# Designing a Binder for the DUF1876 Domain-Containing Protein, Replacement by Replacement

The target is a DUF1876 domain-containing protein from Actinomycetes.

Target sequence: MITLAIDEHHGRSCAKVELEWGSSRLAGVGVAYRHPADCLVPQARHELATARALSDLADQVAALAAATVTGRPGPR

Starting binder: NRWIVTLPIPLPKGGDISEEELAKAAEKQVKVIRKALGNKESTAFQKLLKKSFIKLFKVLIELKKAEEEAAQ

The predicted pose of the binder on its target:
């Protein structure tokens, strides 16, 4: 199950994506800003923040997969 | 302002999913998010969002394979 939460404050979008995978719980975070020189509508900014959060989460999942292959079980 | 969206993980139990099925699953997730956000425009960010989902699903498949090998 994946849960996406997006918060917005004054043209700043922050997206957090949580993943529940078996007994593991991972989260990725992404931010996107409205720049004075850009034309990003708020919804597009939310999408950019979400894409960044998903990529961040994917990097963490990849690290977990790599650790599992090397036989380093369980968190400390 | 705050939006909360819950999305299922579209991986079959056997982990047997084609690239086309993976892309279709990612597109469905993108549509759900965009509906929740009210965005109706086709943008480069829609494609980026889809690519990010595909990236996530691919590493989840790798994680599942690694867990299965570790269990043997």
């Amino acid at each position: 199950m994946i849960t996406l939460a997006i918060d917005e404050h004054h043209g700043r979008s922050c997206a957090k994506v949580e993943l529940e995978w078996g007994s593991s719980r991972l989260a990725g975070v992404g931010v996107a800003y409205r720049h004075p020189a850009d034309c990003l509508v708020p919804q597009a900014r939310h999408e950019l923040a979400t894409a960044r959060a998903l990529s961040d989460l994917a990097d963490q999942v990849a690290a977990l997969a790599a650790a599992t292959v090397t036989g380093r079980p369980g968190p400390r | 302002n705050r939006w909360i969206v819950t999305l299922p993980i579209p991986l079959p139990k056997g982990g047997d999913i084609s690239e086309e099925e993976l892309a279709k699953a990612a597109e469905k997730q993108v549509k759900v998010i965009r509906k929740a956000l009210g965005n109706k425009e086709s943008t480069a960010f829609q494609k980026l969002l889809k690519k990010s989902f595909i990236k996530l699903f691919k590493v989840l498949i790798e994680l599942k394979k690694a867990e299965e090998e570790a269990a043997q």

Every structure and every outcome described here is computed; nothing has been measured.

## F45M

Q: Binder Phe45 sits in the loop before helix 2, against the target's Leu40, Ala44 and Leu48. What happens when methionine, flexible and without a ring, takes its place?

A: Predicted binding is essentially unchanged, so the starting design remains the current lead. Met45 still meets Ala44 and Leu48 but loses Leu40. One nonpolar side chain replaces another, which may be why so little changes.

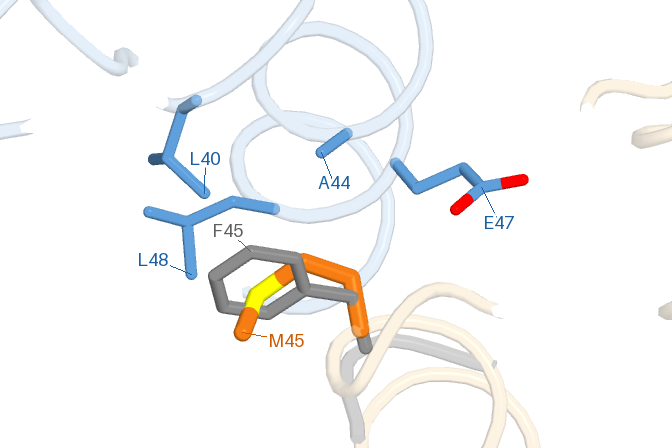
Close-up of F45M, with the old side chain gray, the new one orange, and target residues Leu40, Ala44, Glu47 and Leu48 blue. Throughout, dashed lines are the polar contacts of just the one model drawn; the description keeps to bonds found in a majority of the models.

## W3F/L11I/K64V

Q: Three replacements come together. Trp3, on binder strand 1, pairs through its backbone with target Ile6 and covers Ile6 and His46 with its ring. Leu11, in a loop, and Lys64, on helix 2, both lie against target Trp21. How does the trio compare with the current lead?

A: It outperforms the lead in silico, and all three replacements are carried forward. Phe3 keeps the backbone pairing but loses the side-chain packing, and Ile11 has no steady contact. Val64 still packs against Trp21, where a nonpolar side chain probably suits the large aromatic surface better than a charged one. The trio was not separated, so the credit stays shared.

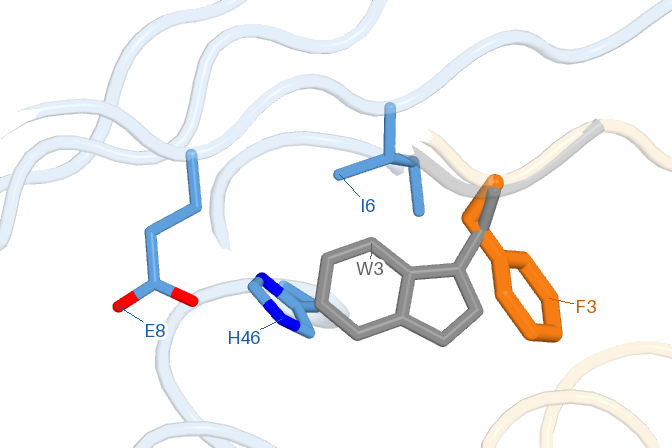
Close-up of W3F, with target residues Ile6, Glu8 and His46.

## L60K/E67K

Q: Both positions are on helix 2. Leu60 packs against the target's Trp21 and Val61, while Glu67 hydrogen-bonds to Trp21. What if both become lysine?

A: Computed binding goes down, and the lead stands. Lys60 keeps Trp21 but loses Val61, and Lys67 makes only slight contact around Trp21, without the hydrogen bond. Placing a charge where leucine met nonpolar neighbors is a likely cost, though the loss at Glu67 may matter too.

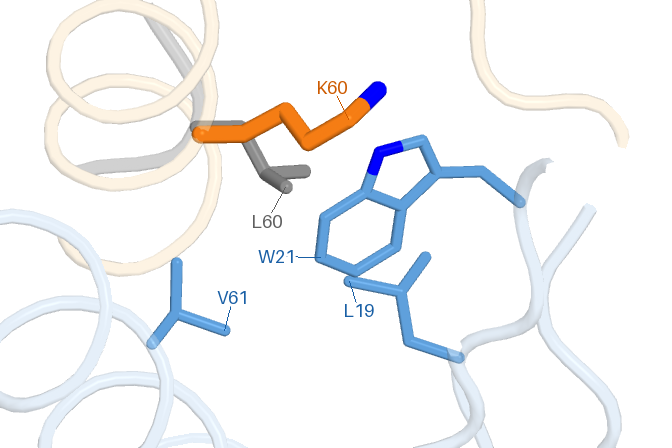
Close-up of L60K, with target residues Leu19, Trp21 and Val61.

## N1S

Q: Asn1, at the start of the binder, forms a backbone-to-backbone hydrogen bond with target Glu8. Does a smaller polar residue, serine, alter the prediction?

A: This design ranks higher than the current lead, and Ser1 is carried forward. The backbone hydrogen bond to Glu8 is the same as before, so the listed contacts do not explain the gain.

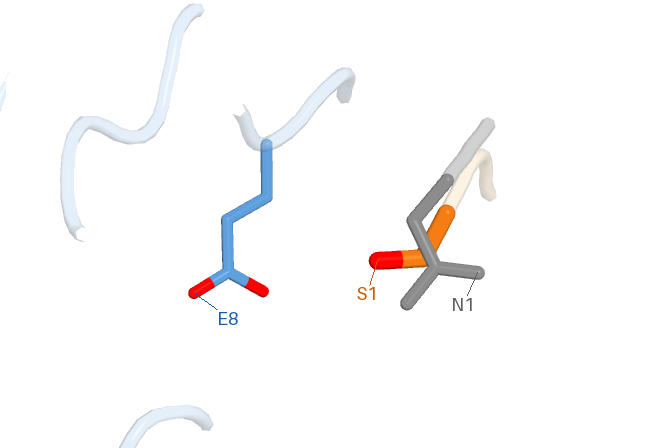
Close-up of N1S, with target residue Glu8.

## L7F/N39Q

Q: Leu7, on strand 1, pairs through its backbone with target Ile2 and also packs against it. Asn39, in the loop after helix 1, only grazes target Gln43. What do a bulkier ring at 7 and a longer amide at 39 do?

A: The pair is expected to be a weaker binder, so neither is kept. Phe7 retains both contacts with Ile2, and Gln39 gains packing on Gln43, while binder Leu37 loses its own contact there. The larger ring may fit less comfortably than leucine, but the contacts do not settle it, and neither change was tried alone.

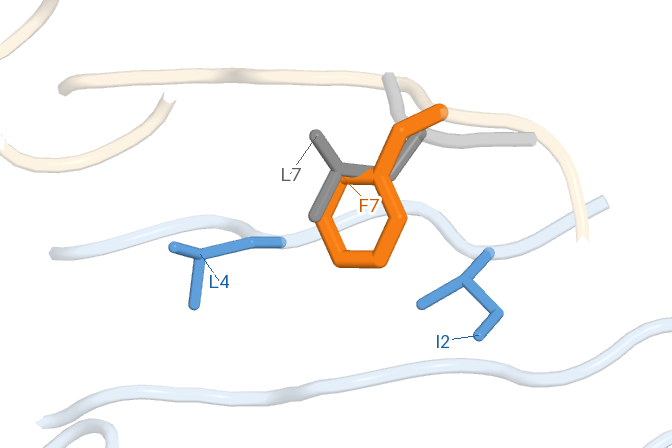
Close-up of L7F, with target residues Ile2 and Leu4.

## I4R/L22I

Q: Ile4, on strand 1, lies lightly beside the target's Thr3, Leu4 and Ala5. Leu22, on helix 1, has no steady contact with the target. How does the design fare with arginine at 4 and isoleucine at 22?

A: Predicted binding is stronger, and both replacements join the current lead. Arg4 now packs against Thr3; Ile22 still makes no steady contact. Arginine's long, polar side chain may suit the neighboring threonine better, but the two changes were never separated.

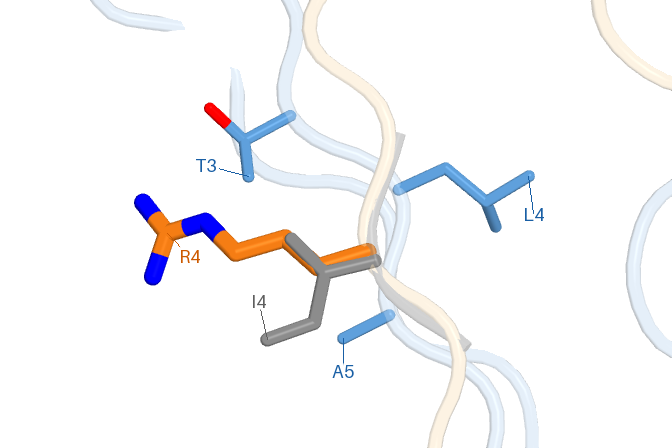
Close-up of I4R, with target residues Thr3, Leu4 and Ala5.

## N39L/A44R

Q: Two loop positions change: Asn39, which only grazes target Gln43, and the binder's own Ala44, which has no steady contact. Can leucine and arginine find more to hold?

A: They do, yet the design ranks level with the lead, which stays as it was. Leu39 packs on the target's Gln43, Ala44 and Glu47, and Arg44 forms a salt bridge with target Asp38, as opposite charges allow. Extra contacts alone evidently do not guarantee a better computed result.

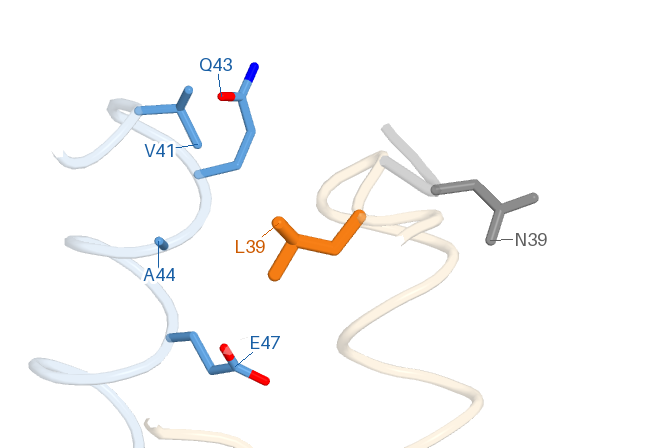
Close-up of N39L, with target residues Val41, Gln43, Ala44 and Glu47.

## V5M/N39L/V59A

Q: Val5, on strand 1, pairs through its backbone with target Leu4. Asn39 still grazes Gln43, and Val59, on helix 2, packs against the target's Ala58, Val61 and Ala62. What follows from changing all three?

A: Computed binding holds steady, and the lead is retained. Met5 keeps the pairing and adds packing on Leu4; Leu39 again reaches Gln43, Ala44 and Glu47; Ala59 keeps all three of valine's contacts. Arg4, however, loses its packing on Thr3. Gains and losses may offset each other.

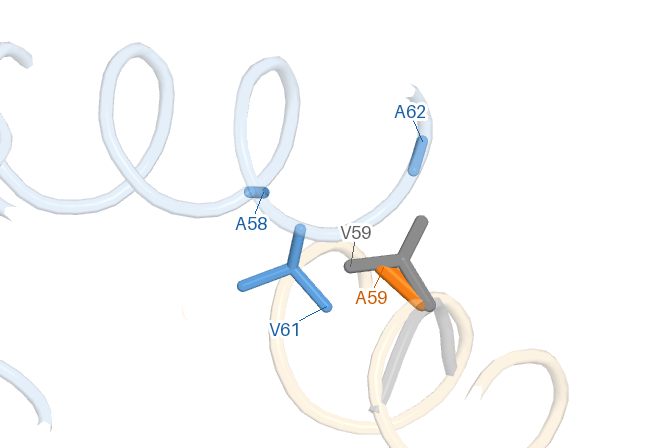
Close-up of V59A from the V5M/N39L/V59A design, with target residues Ala58, Val61 and Ala62.

## N39L/V59A

Q: Here Val5 stays, while Asn39 and Val59, with the same light and broad contacts as before, become leucine and alanine. Is the picture different without the methionine?

A: No clear difference appears: the design performs on a par with the lead in silico, and nothing is carried forward. Leu39 packs on Gln43 and Glu47, and Ala59 still touches Ala58, Val61 and Ala62. Arg4 again loses Thr3, so that loss does not depend on Met5.

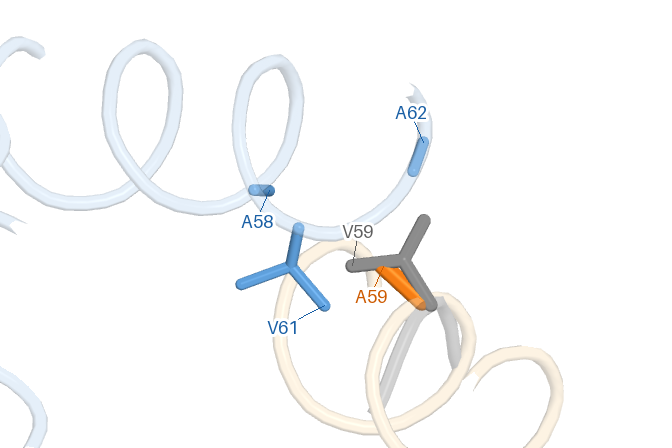
Close-up of V59A from the N39L/V59A design, with target residues Ala58, Val61 and Ala62.

## E62K

Q: Glu62, on helix 2, makes only slight contact with target Ala65. What does reversing its charge do?

A: Predicted binding stays about where it was, and glutamate remains in the lead. Lys62 touches Ala65 just as lightly. With so little contact on either side of the change, the charge here probably has little to act on.

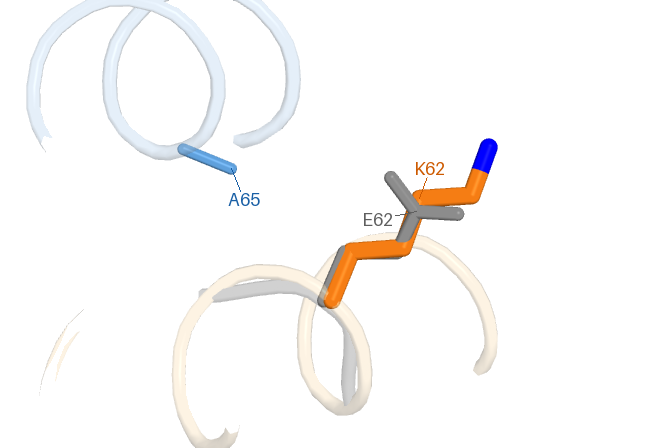
Close-up of E62K, with target residue Ala65.

## F3L/K40T/F45S

Q: Phe3 pairs through its backbone with target Ile6, Lys40 has no steady contact, and Phe45 packs against the target's Leu40, Ala44 and Leu48. What if these become leucine, threonine and serine?

A: The result is roughly a tie, so the current lead is unchanged. Leu3 keeps the pairing and adds packing on Ile6. Ser45 gives up Leu40 and Leu48 but packs on Ala44 and Glu47, and its side chain hydrogen-bonds to the backbone of Ala44. That polar contact may partly repay the lost nonpolar ones.

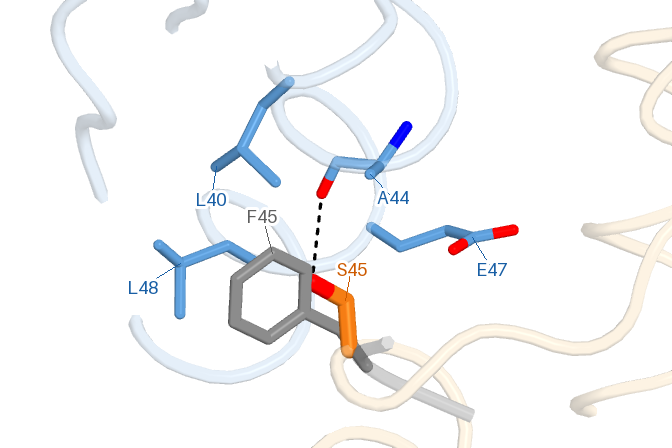
Close-up of F45S, with target residues Leu40, Ala44, Glu47 and Leu48.

## E62A

Q: Glu62 returns, still only skimming target Ala65. What if its charge is removed rather than reversed?

A: The design is expected to bind about as well as the lead, which keeps glutamate. Ala62 meets Ala65 no more firmly. Taken with E62K, this suggests that the prediction is insensitive to charge at position 62.

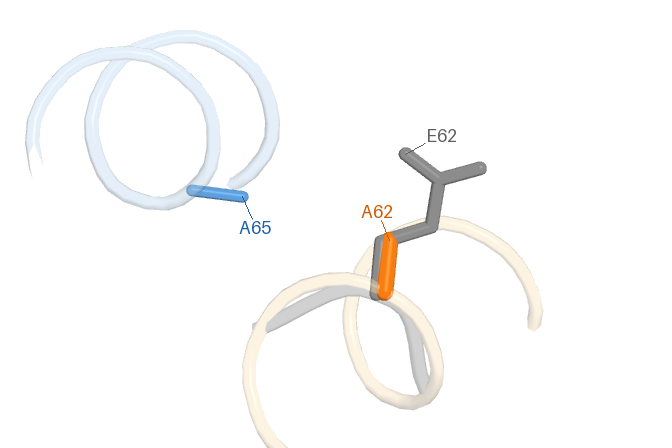
Close-up of E62A, with target residue Ala65.

## F3L/L56P/F57M

Q: Phe3 pairs with target Ile6 through its backbone. On helix 2, Leu56 packs against the target's Leu57 and Ala58, and Phe57 lightly touches Ile2. What happens with leucine, proline and methionine in their places?

A: The design falls far below the current lead in the computed ranking, and none of the three is kept. The model no longer places the binder with confidence, so no new contacts can be read. Proline commonly disrupts a helix, making L56P the likeliest cause, though the trio was not split.

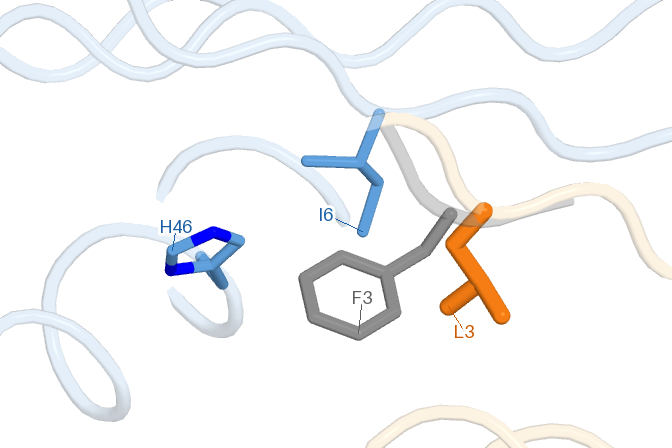
Close-up of F3L, with target residues Ile6 and His46.

## I33Y/L63F/V64I

Q: Ile33, on helix 1, packs against target Leu4. On helix 2, Leu63 covers the target's Trp21, Val61, Leu64 and Ala65, and Val64 lies on Trp21. Do larger side chains at all three places improve the fit?

A: This one underperforms in silico, and the lead stands. Tyr33 gains packing and several hydrogen bonds, including one to Thr50, while Phe63 and Ile64 keep their predecessors' contacts. Yet strand 1 pairs differently: Val5 moves from Leu4 to Ile6, Leu7 moves from Ile2 to Leu4, and Phe3 loses its pairing. The added bulk may force that shift.

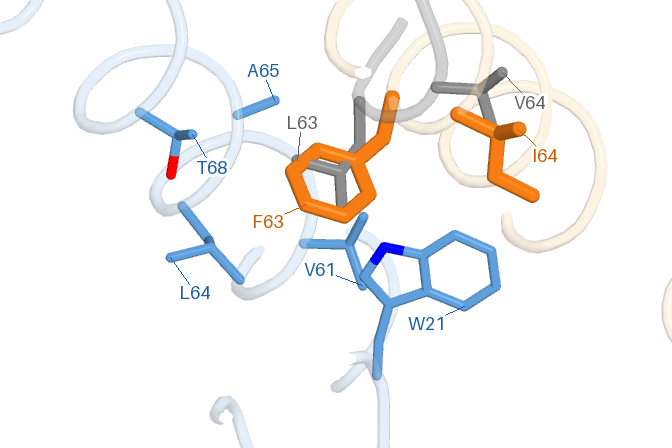
Close-up of L63F and V64I, with target residues Trp21, Val61, Leu64, Ala65 and Thr68.

## F57I/E67I

Q: Both positions are on helix 2. Phe57 brushes target Ile2, and Glu67 hydrogen-bonds to Trp21. What does isoleucine do at each?

A: The design is predicted to be a much weaker binder, and both original residues stay. Ile57 has no steady contact, and Ile67 only skims Trp21 and Thr68. Isoleucine's side chain cannot hydrogen-bond, which may account for part of the drop; F57I could also contribute.

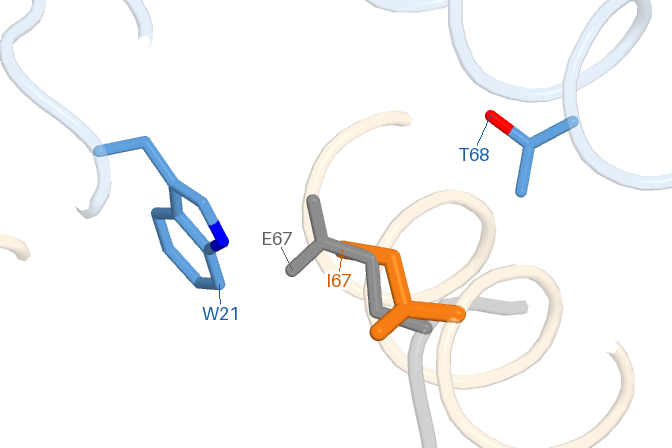
Close-up of E67I, with target residues Trp21 and Thr68.

## V59A

Q: Val59, packed against the target's Ala58, Val61 and Ala62, is now replaced on its own. How much do valine's extra carbons matter?

A: Hardly at all, by this computation: the two designs rank together, and the lead keeps valine. Ala59 touches the same three residues. A small nonpolar side chain seems to be enough here.

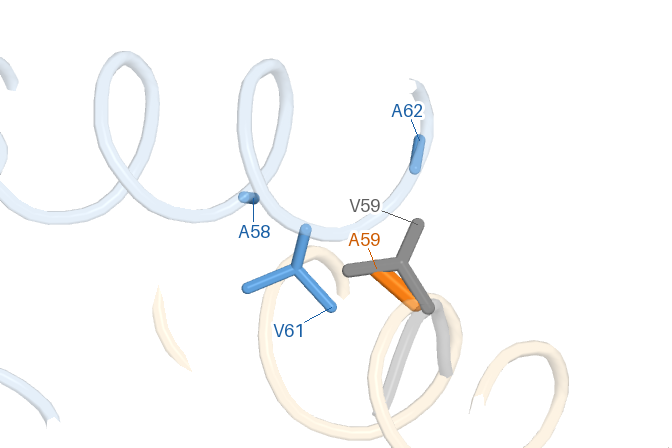
Close-up of V59A as a single replacement, with target residues Ala58, Val61 and Ala62.

## R34Y/S52L/V64F

Q: Arg34, on helix 1, lightly touches target Glu47. On helix 2, the side chain of Ser52 hydrogen-bonds to the backbone of Ala51 and packs on Ala51 and Leu54, while Val64 packs on Trp21. What do three larger, less polar or aromatic choices bring?

A: Predicted binding is far weaker, and all three are dropped. Tyr34 gains a hydrogen bond to Glu47, Leu52 packs on Ala51, Leu54 and Ser55, and Phe64 keeps Trp21. Leucine cannot replace serine's side-chain hydrogen bond, a plausible part of the cost, but the share of each change is unknown.

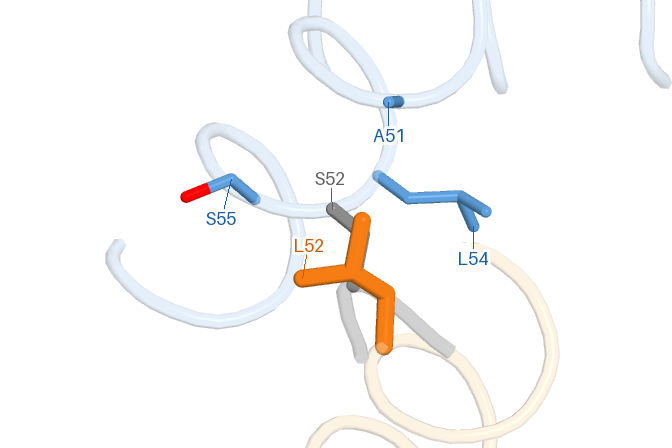
Close-up of S52L, with target residues Ala51, Leu54 and Ser55.

## K55R

Q: Lys55, on helix 2, hydrogen-bonds to target Ser55, packs on Ala58 and forms a salt bridge with Asp59. Does arginine, equally positive, do the same work?

A: It does, and computed binding is no different, so lysine stays. Arg55 keeps every contact and adds a hydrogen bond to the backbone of Ser55. The shared positive charge opposite Asp59 probably explains the match.

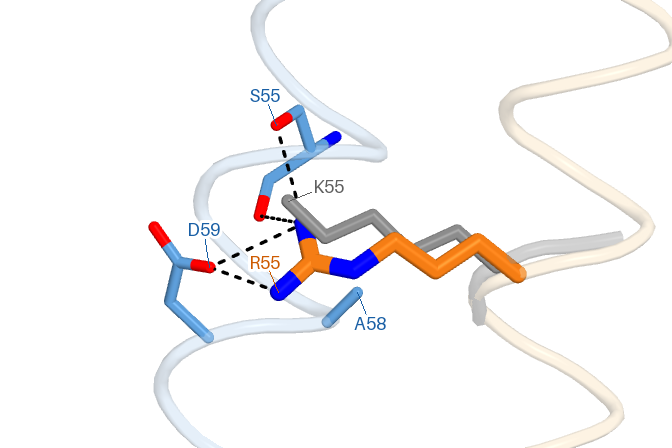
Close-up of K55R, with target residues Ser55, Ala58 and Asp59.

## The final lead: N1S/W3F/I4R/L11I/L22I/K64V

The best design overall carries these six replacements and is predicted to be a far stronger binder than the starting design.

Final binder: SRFRVTLPIPIPKGGDISEEEIAKAAEKQVKVIRKALGNKESTAFQKLLKKSFIKLFKVLIELVKAEEEAAQ

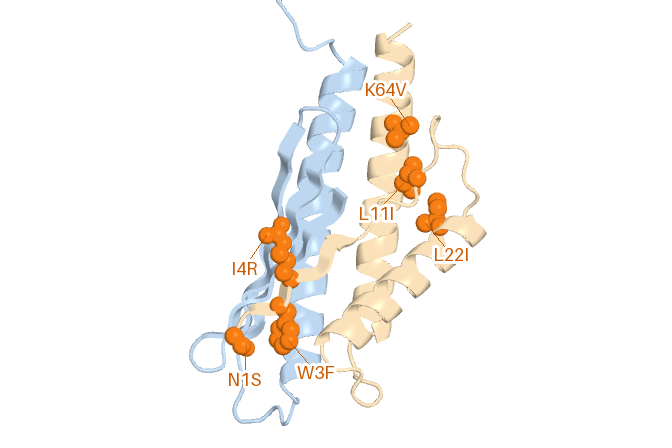
The whole final complex, with the target pale blue, the binder pale orange, and the side chains that differ from the start shown as orange spheres.

## What this target wants from a binder

The predictions favor a strand that pairs with the target's first strand through the backbone at binder positions 3, 5 and 7. Position 3 accepts phenylalanine, and position 5 takes valine or methionine. Leucine is the safer choice at 7, since phenylalanine appeared only in a weaker pair. Arginine at 4 belongs to a favorable pair.

Helix 2 carries much of the rest. Leucine at 60 and 63 and valine at 64 give Trp21 and its neighbors a nonpolar surface. Lysine at 60, and larger side chains at 63 and 64, appeared only in weaker combinations. Position 59 needs only something small and nonpolar, and position 55 a positive charge facing Asp59.

Serine at 52 and glutamate at 67 are worth keeping for their hydrogen bonds: every design that replaced either ranked lower, though always alongside other changes. Proline at 56 is best avoided, with the same caution.

Positions 39, 45 and 62 look more forgiving. Leucine at 39 added contacts without a predicted gain, 45 tolerated methionine and, in combination, serine, and 62 was indifferent to charge. For this target, the predictions reward keeping the strand pairing and the nonpolar helix face intact more than simply adding contacts.